# Mutations in a nanobody against a stress-response A/B barrel protein

The binder covers a largely helical surface on a stress-response A/B barrel domain-containing protein from Bacillota. This surface brings together a stretch near the N terminus, rich in small side chains, and a helical segment from much later in the chain.

Target sequence: MVKHIVLWKLKKAQSDNAAGIAASLRSRFKALLGIVDGLTAIDVGVNYNGGEYDLCLVADFTDKKAQEAYQTHPEHLKIKELVHQVICGRTSFDYEYTA

Starting binder, a 126-residue nanobody (VHH): QVQLVESGGGLVQPGGSLRLSCVASGFTFDSNTIIIMGWFRQAPGKEREGLSRILIDPSGYTSYSDSVKGRFTISRDNAKNTVYLQMNSLKPEDTAVYYCARTNLFSFSPSEYDYWGQGTQVTVSS

Computed backbone of the complex, before any changes:
Amino acid sequence: MVKHIVLWKLKKAQSDNAAGIAASLRSRFKALLGIVDGLTAIDVGVNYNGGEYDLCLVADFTDKKAQEAYQTHPEHLKIKELVHQVICGRTSFDYEYTA
Amino acid sequence: QVQLVESGGGLVQPGGSLRLSCVASGFTFDSNTIIIMGWFRQAPGKEREGLSRILIDPSGYTSYSDSVKGRFTISRDNAKNTVYLQMNSLKPEDTAVYYCARTNLFSFSPSEYDYWGQGTQVTVSS
């Protein structure tokens, strides 16, 4: 199993729009379930507890190959274009785990 | 080309209701891009203010300004390419020209909206 975690910082002009942006991205990322092979769970949340980042994506994959295929999947790339319109910062963390 | 046409404005007494419509053409409400429709108003001598917005995607996320929250409701009909503003408990201070607008950015600011309707007058008077 693979856990994929991404943190996003929104552009300054978008800082008051975190809830709306998260709602749209969550709906779009969840639509990848059943389309992207080996994607088993995905969600997007709004940071409520301060710090540098505004949004978080958490995704689960069956293995590393599934996570790699997700990165270049055409439907994921469409969502990535929308993300890049609203963010100014990104960091990520991937780790393996046993279910 | 994108066009937005508002209708449903008019004269109404305080406490009354109106429903505004905004018919969109030149794009569809089932796009995979981020499309946000918003309602704005401008009273004489005042700056144009954002009232409500709706995401045209499966989430259907809506938000409202504090001045209209609880009284106004934004909604959509994707089959008709139309956005609505239901205005209840109208007050004299709601008198303004009401505009429908479209953007691809998550914003209430008028400067972030790329396409505008011509406006419809709403007058709340006894």
């Amino acid at each position: 199993m693979v856990k994929h975690i991404v943190l996003w910082k929104l552009k300054k002009a978008q800082s008051d729009n975190a809830a709306g942006i998260a709602a749209s991205l969550r709906s779009r990322f969840k639509a990848l379930l059943g389309i992207v092979d080996g994607l088993t769970a995905i969600d997007v949340g709004v940071n409520y507890n301060g710090g540098e980042y505004d949004l978080c994506l958490v995704a689960d994959f069956t293995d590393k190959k599934a996570q790699e295929a997700y990165q270049t999947h055409p439907e994921h790339l469409k969502i990535k274009e929308l993300v890049h319109q609203v963010i100014c910062g990104r960091t990520s963390f991937d780790y393996e785990y046993t279910a | 080309q994108v066009q937005l046409v508002e209708s449903g404005g008019g004269l109404v007494q305080p406490g009354g209701s109106l429903r505004l419509s905004c018919v969109a053409s030149g794009f569809t409400f089932d796009s995979n891009t981020i499309i946000i429709m918003g309602w704005f108003r401008q009273a004489p001598g005042k700056e144009r203010e954002g009232l409500s917005r709706i995401l045209i995607d499966p989430s259907g996320y809506t938000s409202y300004s504090d001045s209209v929250k609880g009284r106004f409701t934004i909604s959509r009909d994707n089959a008709k390419n139309t956005v609505y503003l239901q205005m209840n408990s109208l007050k004299p201070e709601d008198t303004a020209v009401y505009y429908c607008a479209r953007t691809n950015l998550f914003s209430f600011s008028p400067s972030e909206y790329d396409y505008w309707g011509q406006g419809t007058q709403v007058t709340v008077s006894s």

Numbering is sequential along each chain and follows no antibody scheme. On the target, the site comprises helical residues Q14, A19, G20, I21, A23, S24, S27, R28, L82, Q85 and V86, together with loop residue N17. All mutations are in the binder, and each candidate is compared with the best design so far, called the working design. Nothing here is measured; all structures and outcomes are computed predictions.

## Y61->Q

Y61 in CDR2 lies against target A19, G20 and A23. The predicted effect of Y61->Q on binding is negative. The candidate has no reliable pose, so its contacts are unknown. A plausible reason is that these small residues form a flat patch that suits an aromatic ring better than a flexible amide. Y61 stays.

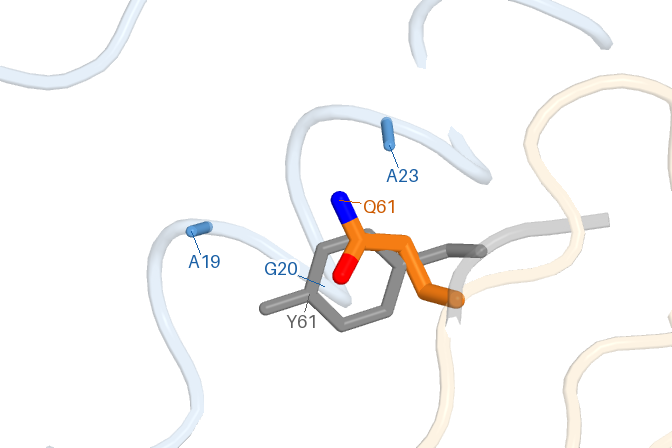
Y61->Q beside target A19, G20 and A23, with the old side chain in gray, the new one in orange and target residues in blue. Throughout, dashed lines are the polar contacts of just the one model drawn; the text counts only contacts that most of the models share.

## L55->Y

L55 in CDR2 rests on target S24. In silico, the L55->Y variant's affinity improves over the working design. Tyrosine keeps that contact and extends to target G20, while binder S59 gains a backbone hydrogen bond to target S27. Glycine leaves the helix backbone exposed, and the ring probably covers surface that leucine cannot reach. The mutation is carried forward.

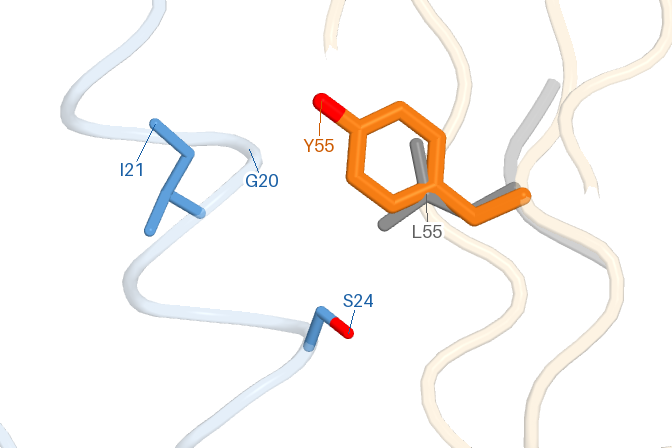
L55->Y with target G20, I21 and S24.

## P58->F

P58 in CDR2 only grazes target S27. The expected effect of P58->F on affinity is strongly detrimental. No dependable binding geometry emerges. There may be too little room for a phenyl ring at this point in the loop, and the mutation is dropped.

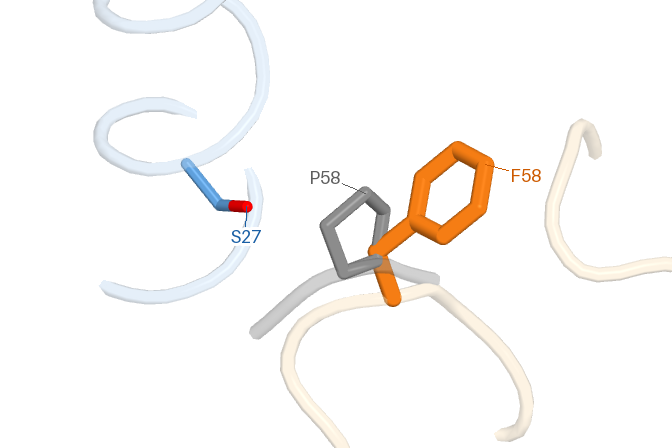
P58->F next to target S27.

## R53->L

R53 in CDR2 forms a hydrogen bond with target N17. For R53->L, modelled binding shows a loss relative to the working design. Leucine makes no lasting contact with the target. Binder F106 gains packing against N17 but loses its contact with I21 and its backbone hydrogen bond to Q14, and the bond from binder S59 to target S27 also disappears. The long polar arginine thus seems to help position the neighbouring contacts, and it is retained.

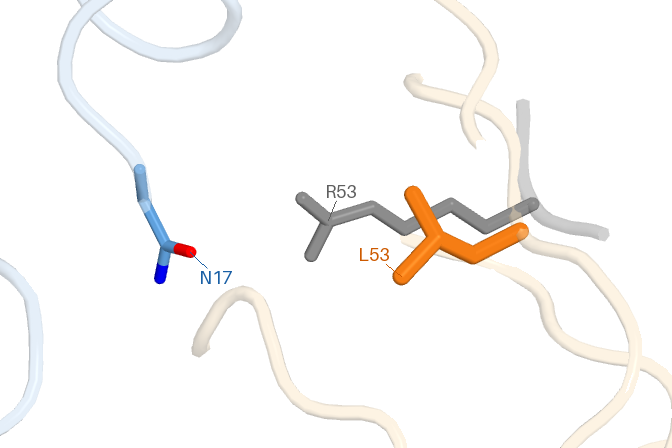
R53->L next to target N17.

## E112->D

E112 in CDR3 has no persistent contact with the target. The predicted effect of E112->D on binding is neutral. Aspartate also stays clear of the interface, which probably explains why shortening the acidic side chain matters little. The working design keeps E112.

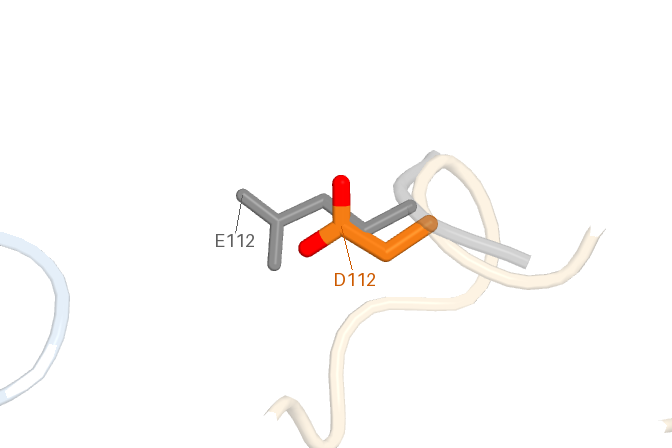
E112->D, with no target residue near enough to be drawn.

## I34->L

I34 in CDR1 sits against target L82. In silico, the affinity of the I34->L variant rises above that of the working design. Leucine lightly brushes target R28, L82 and Q85. Binder Y55 gains a hydrogen bond to target N17, while backbone hydrogen bonds from binder S59 to target S27 and from binder F106 to target N17 are lost. Moving the side-chain branch may let the loops settle differently, but these mixed changes do not clearly explain the gain. L34 joins the working design.

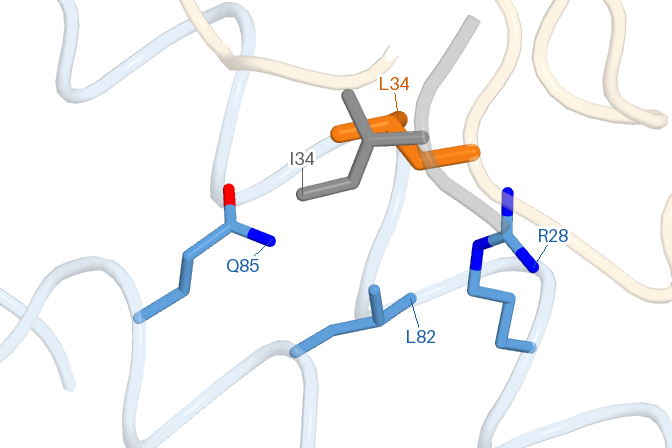
I34->L among target R28, L82 and Q85.

## Y55->S

Binder Y55 now covers target G20 and S24 and hydrogen-bonds to N17. The expected effect of Y55->S on affinity is highly detrimental. The candidate cannot be placed on the target with confidence. Serine keeps a hydroxyl but lacks the ring's reach and area. Together with the earlier comparison against leucine, this suggests that the position rewards broad coverage of the helix. Y55 stays.

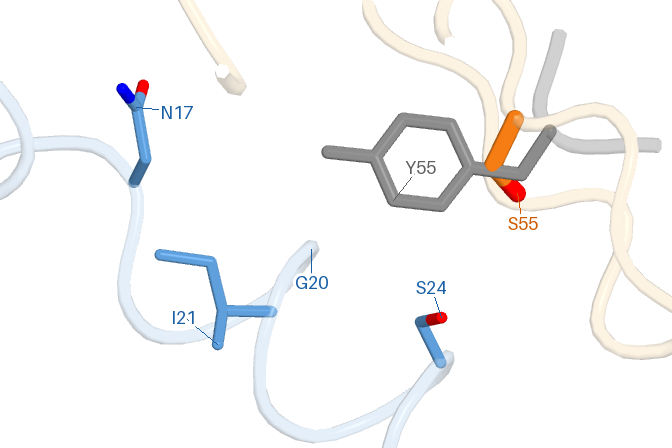
Y55->S with target N17, G20, I21 and S24.

## F106->Y

F106 in CDR3 nestles against target I21, S24 and V86 and makes a backbone hydrogen bond to Q14. When binding is modelled for F106->Y, the result is a loss relative to the working design. Tyrosine preserves these contacts and adds a hydrogen bond to target S24, but binder Y55 loses its bond to target N17. The new bond may not repay the cost of removing water from a hydroxyl in a partly hydrophobic site. F106 is kept.

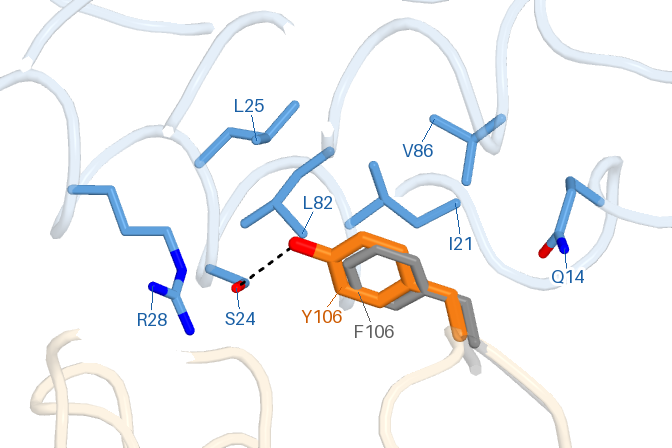
F106->Y among target Q14, I21, S24, L25, R28, L82 and V86.

## D57->S and S59->L

In CDR2, D57 hydrogen-bonds to target S24 and forms a salt bridge with R28, while S59 lies against target A23. The predicted effect of D57->S with S59->L on binding is strongly negative. No trustworthy pose results. Loss of the charge pair and added bulk near the helix are both plausible causes, and this candidate cannot separate them. Neither mutation is adopted.

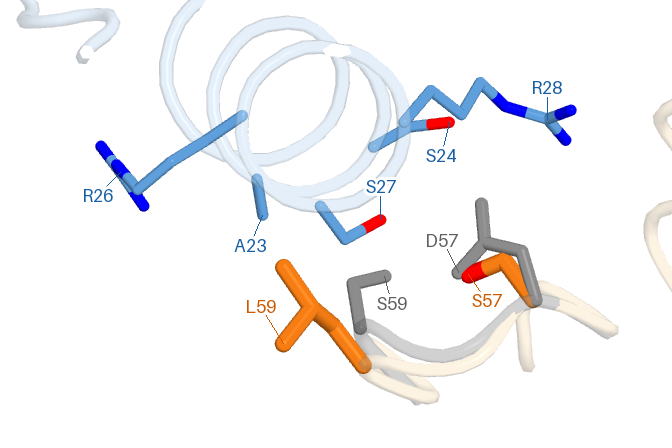
D57->S and S59->L laid onto the earlier design's pose, with target A23, S24, R26, S27 and R28.

## Y61->N

The ring of binder Y61 still spans target A19, G20 and A23. In silico, the Y61->N variant's affinity declines sharply relative to the working design. Its placement on the target is uncertain. As with glutamine, a polar amide appears to be a poor substitute for a broad ring on this patch. Y61 remains.

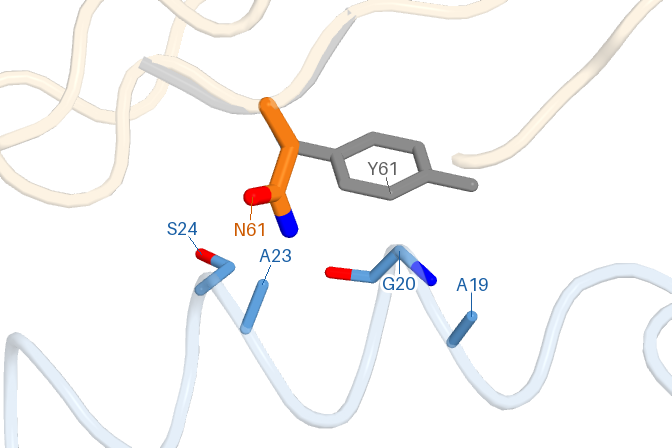
Y61->N superimposed on the earlier design's pose, with target A19, G20, A23 and S24.

## S59->L

Binder S59, which contacts target A23, is here mutated alone. The expected effect of S59->L on affinity is strongly detrimental. No reliable complex is obtained, possibly because leucine is too large to sit so close to the helix. This mutation could by itself account for the predicted loss in the earlier pair, which leaves the effect of D57->S unresolved. S59 is retained.

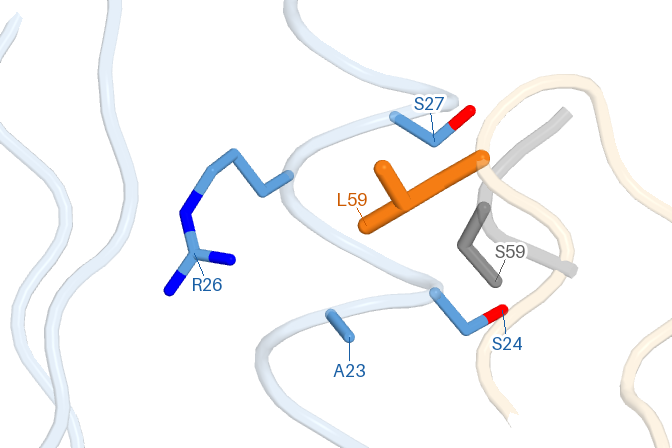
S59->L with target A23, S24, R26 and S27.

## E112->S

E112->S removes the charge from a CDR3 residue that makes no stable target contact. Modelled binding shows parity with the working design. Serine does not engage the target either, so neither charge nor length seems important here. The mutation is not carried forward.

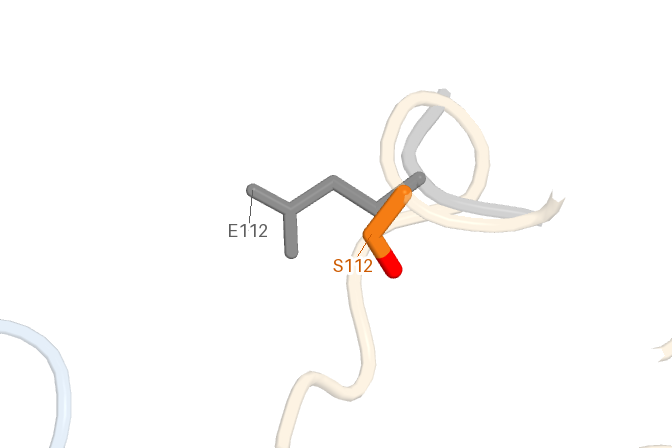
E112->S, with no target residue close enough to show.

## D57->Y

Binder D57 pairs with target R28 and hydrogen-bonds to S24. The predicted effect of D57->Y on binding is markedly negative. The new contacts cannot be assigned with confidence. Tyrosine removes the negative charge facing the arginine and adds considerable bulk, and either change could be responsible. D57 stays.

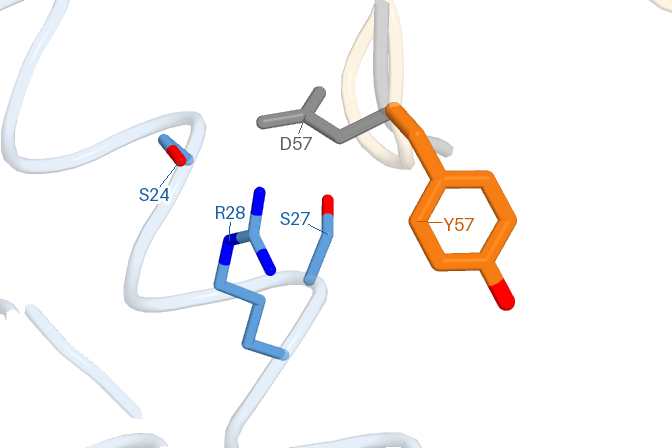
D57->Y with target S24, S27 and R28.

## N104->Y

N104 in CDR3 makes only glancing contact with target Q85. In silico, the N104->Y variant's affinity falls far below that of the working design. There is no dependable pose, and the slight original contact does not explain so large a loss. Asparagine may support the shape of CDR3, or the ring may not fit. N104 is kept.

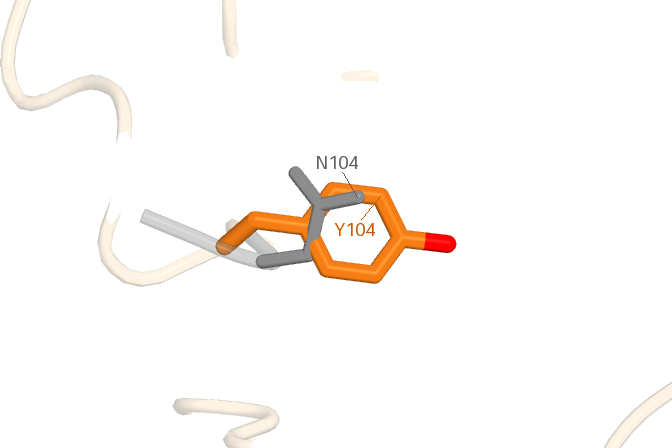
N104->Y laid onto the earlier design's pose, with no target residue near enough to be drawn.

## S59->R

S59->R places a long, positive side chain where the binder's serine meets target A23. The expected effect on affinity is severely detrimental. The candidate lacks a well-defined binding mode. Repulsion from target R26 or R28 is possible, but uncharged leucine also fares badly here, so size is the simpler explanation. S59 remains.

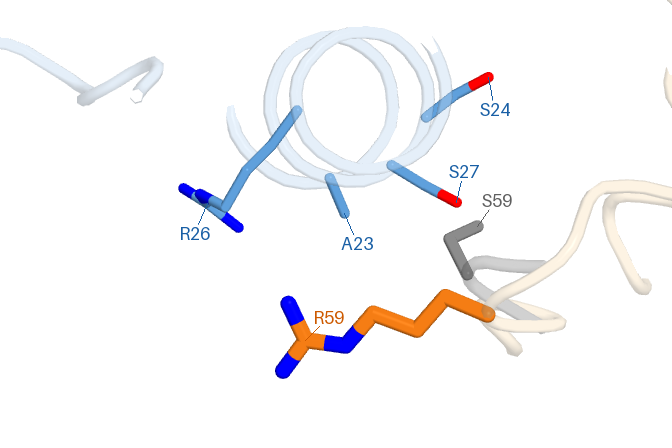
S59->R with target A23, S24, R26 and S27.

## R53->Y and Y61->P

Binder R53 hydrogen-bonds to target N17, and binder Y61 covers target A19, G20 and A23. For R53->Y with Y61->P, modelled binding shows a large loss relative to the working design. The complex is too uncertain to yield contacts. Both original interactions are probably disrupted, and proline may also distort the backbone, but the loss cannot be assigned to either mutation. Both are discarded.

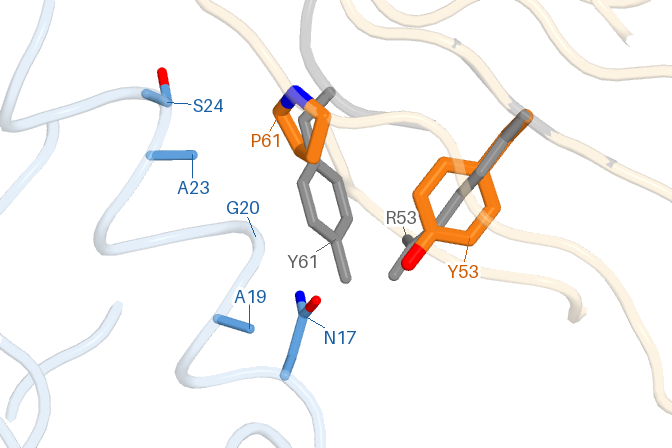
R53->Y and Y61->P superimposed on the earlier design's pose, with target N17, A19, G20, A23 and S24.

## L105->I

L105 in CDR3 just reaches target Q85. The predicted effect of L105->I on binding is neutral. Isoleucine sits more fully against Q85, but closer contact with this polar side chain apparently adds little. The working design keeps L105.

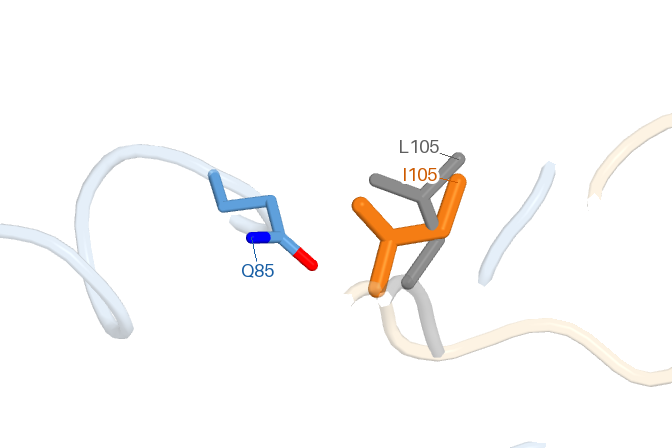
L105->I next to target Q85.

## P58->G and S109->K

P58 in CDR2 skims target S27, and S109 in CDR3 has no sustained target contact. In silico, affinity with P58->G and S109->K improves over the working design. Glycine still only skims S27, and lysine finds no steady partner on the target, so the contacts do not explain the gain. Glycine might relax the CDR2 loop, or lysine might act through longer-range electrostatics, but neither is tested alone. Both are carried forward.

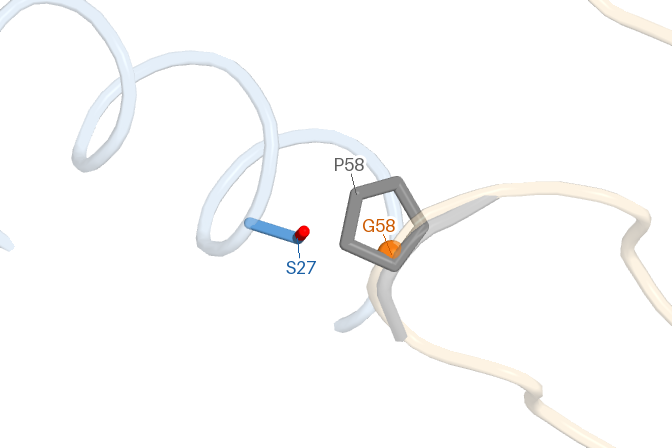
P58->G next to target S27.

## The final design: I34->L, L55->Y, P58->G and S109->K

The best design overall carries these four mutations: QVQLVESGGGLVQPGGSLRLSCVASGFTFDSNTLIIMGWFRQAPGKEREGLSRIYIDGSGYTSYSDSVKGRFTISRDNAKNTVYLQMNSLKPEDTAVYYCARTNLFSFKPSEYDYWGQGTQVTVSS

It is predicted to bind far better than the starting nanobody, with moderate confidence in the modelled interface. In CDR1, T33 makes a backbone hydrogen bond to target R28, and L34 rests on target L82. CDR2 follows the target from N17 to R28, with binder S59 again making a backbone hydrogen bond to target S27. In CDR3, L105 lies against target Q85, while F106 contacts target I21, S24 and V86 and makes backbone hydrogen bonds to Q14 and Q85.

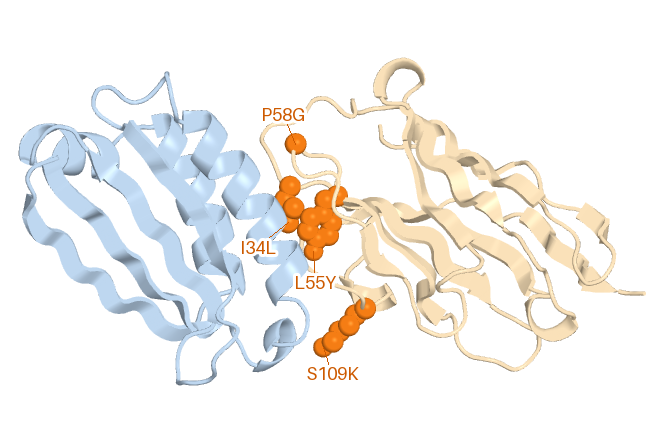
The final complex, with the target in pale blue, the binder in pale orange and side chains that differ from the start as orange spheres.

## What this target wants from a binder

The predictions favor aromatic rings over the small residues of the target helix, with tyrosine at binder position 55 covering G20 and S24, and tyrosine at 61 covering A19, G20 and A23. They also favor polar partners alongside this patch, namely arginine at binder position 53 for target N17 and aspartate at 57 for target S24 and R28. At binder position 106, between target I21 and V86, phenylalanine is preferred to tyrosine despite the latter's extra hydrogen bond. Leucine is preferred to isoleucine at 34, beside target L82.

Small residues appear to suit binder positions 58 and 59. Serine is favored at 59, while glycine at 58 is supported only in combination with lysine at 109. The changes tried at 105 and 112 make little predicted difference. The predictions argue against bulky replacements at binder positions 57, 58, 59 and 104, against leucine at 53, and against exchanging the rings at 55 and 61 for smaller polar side chains.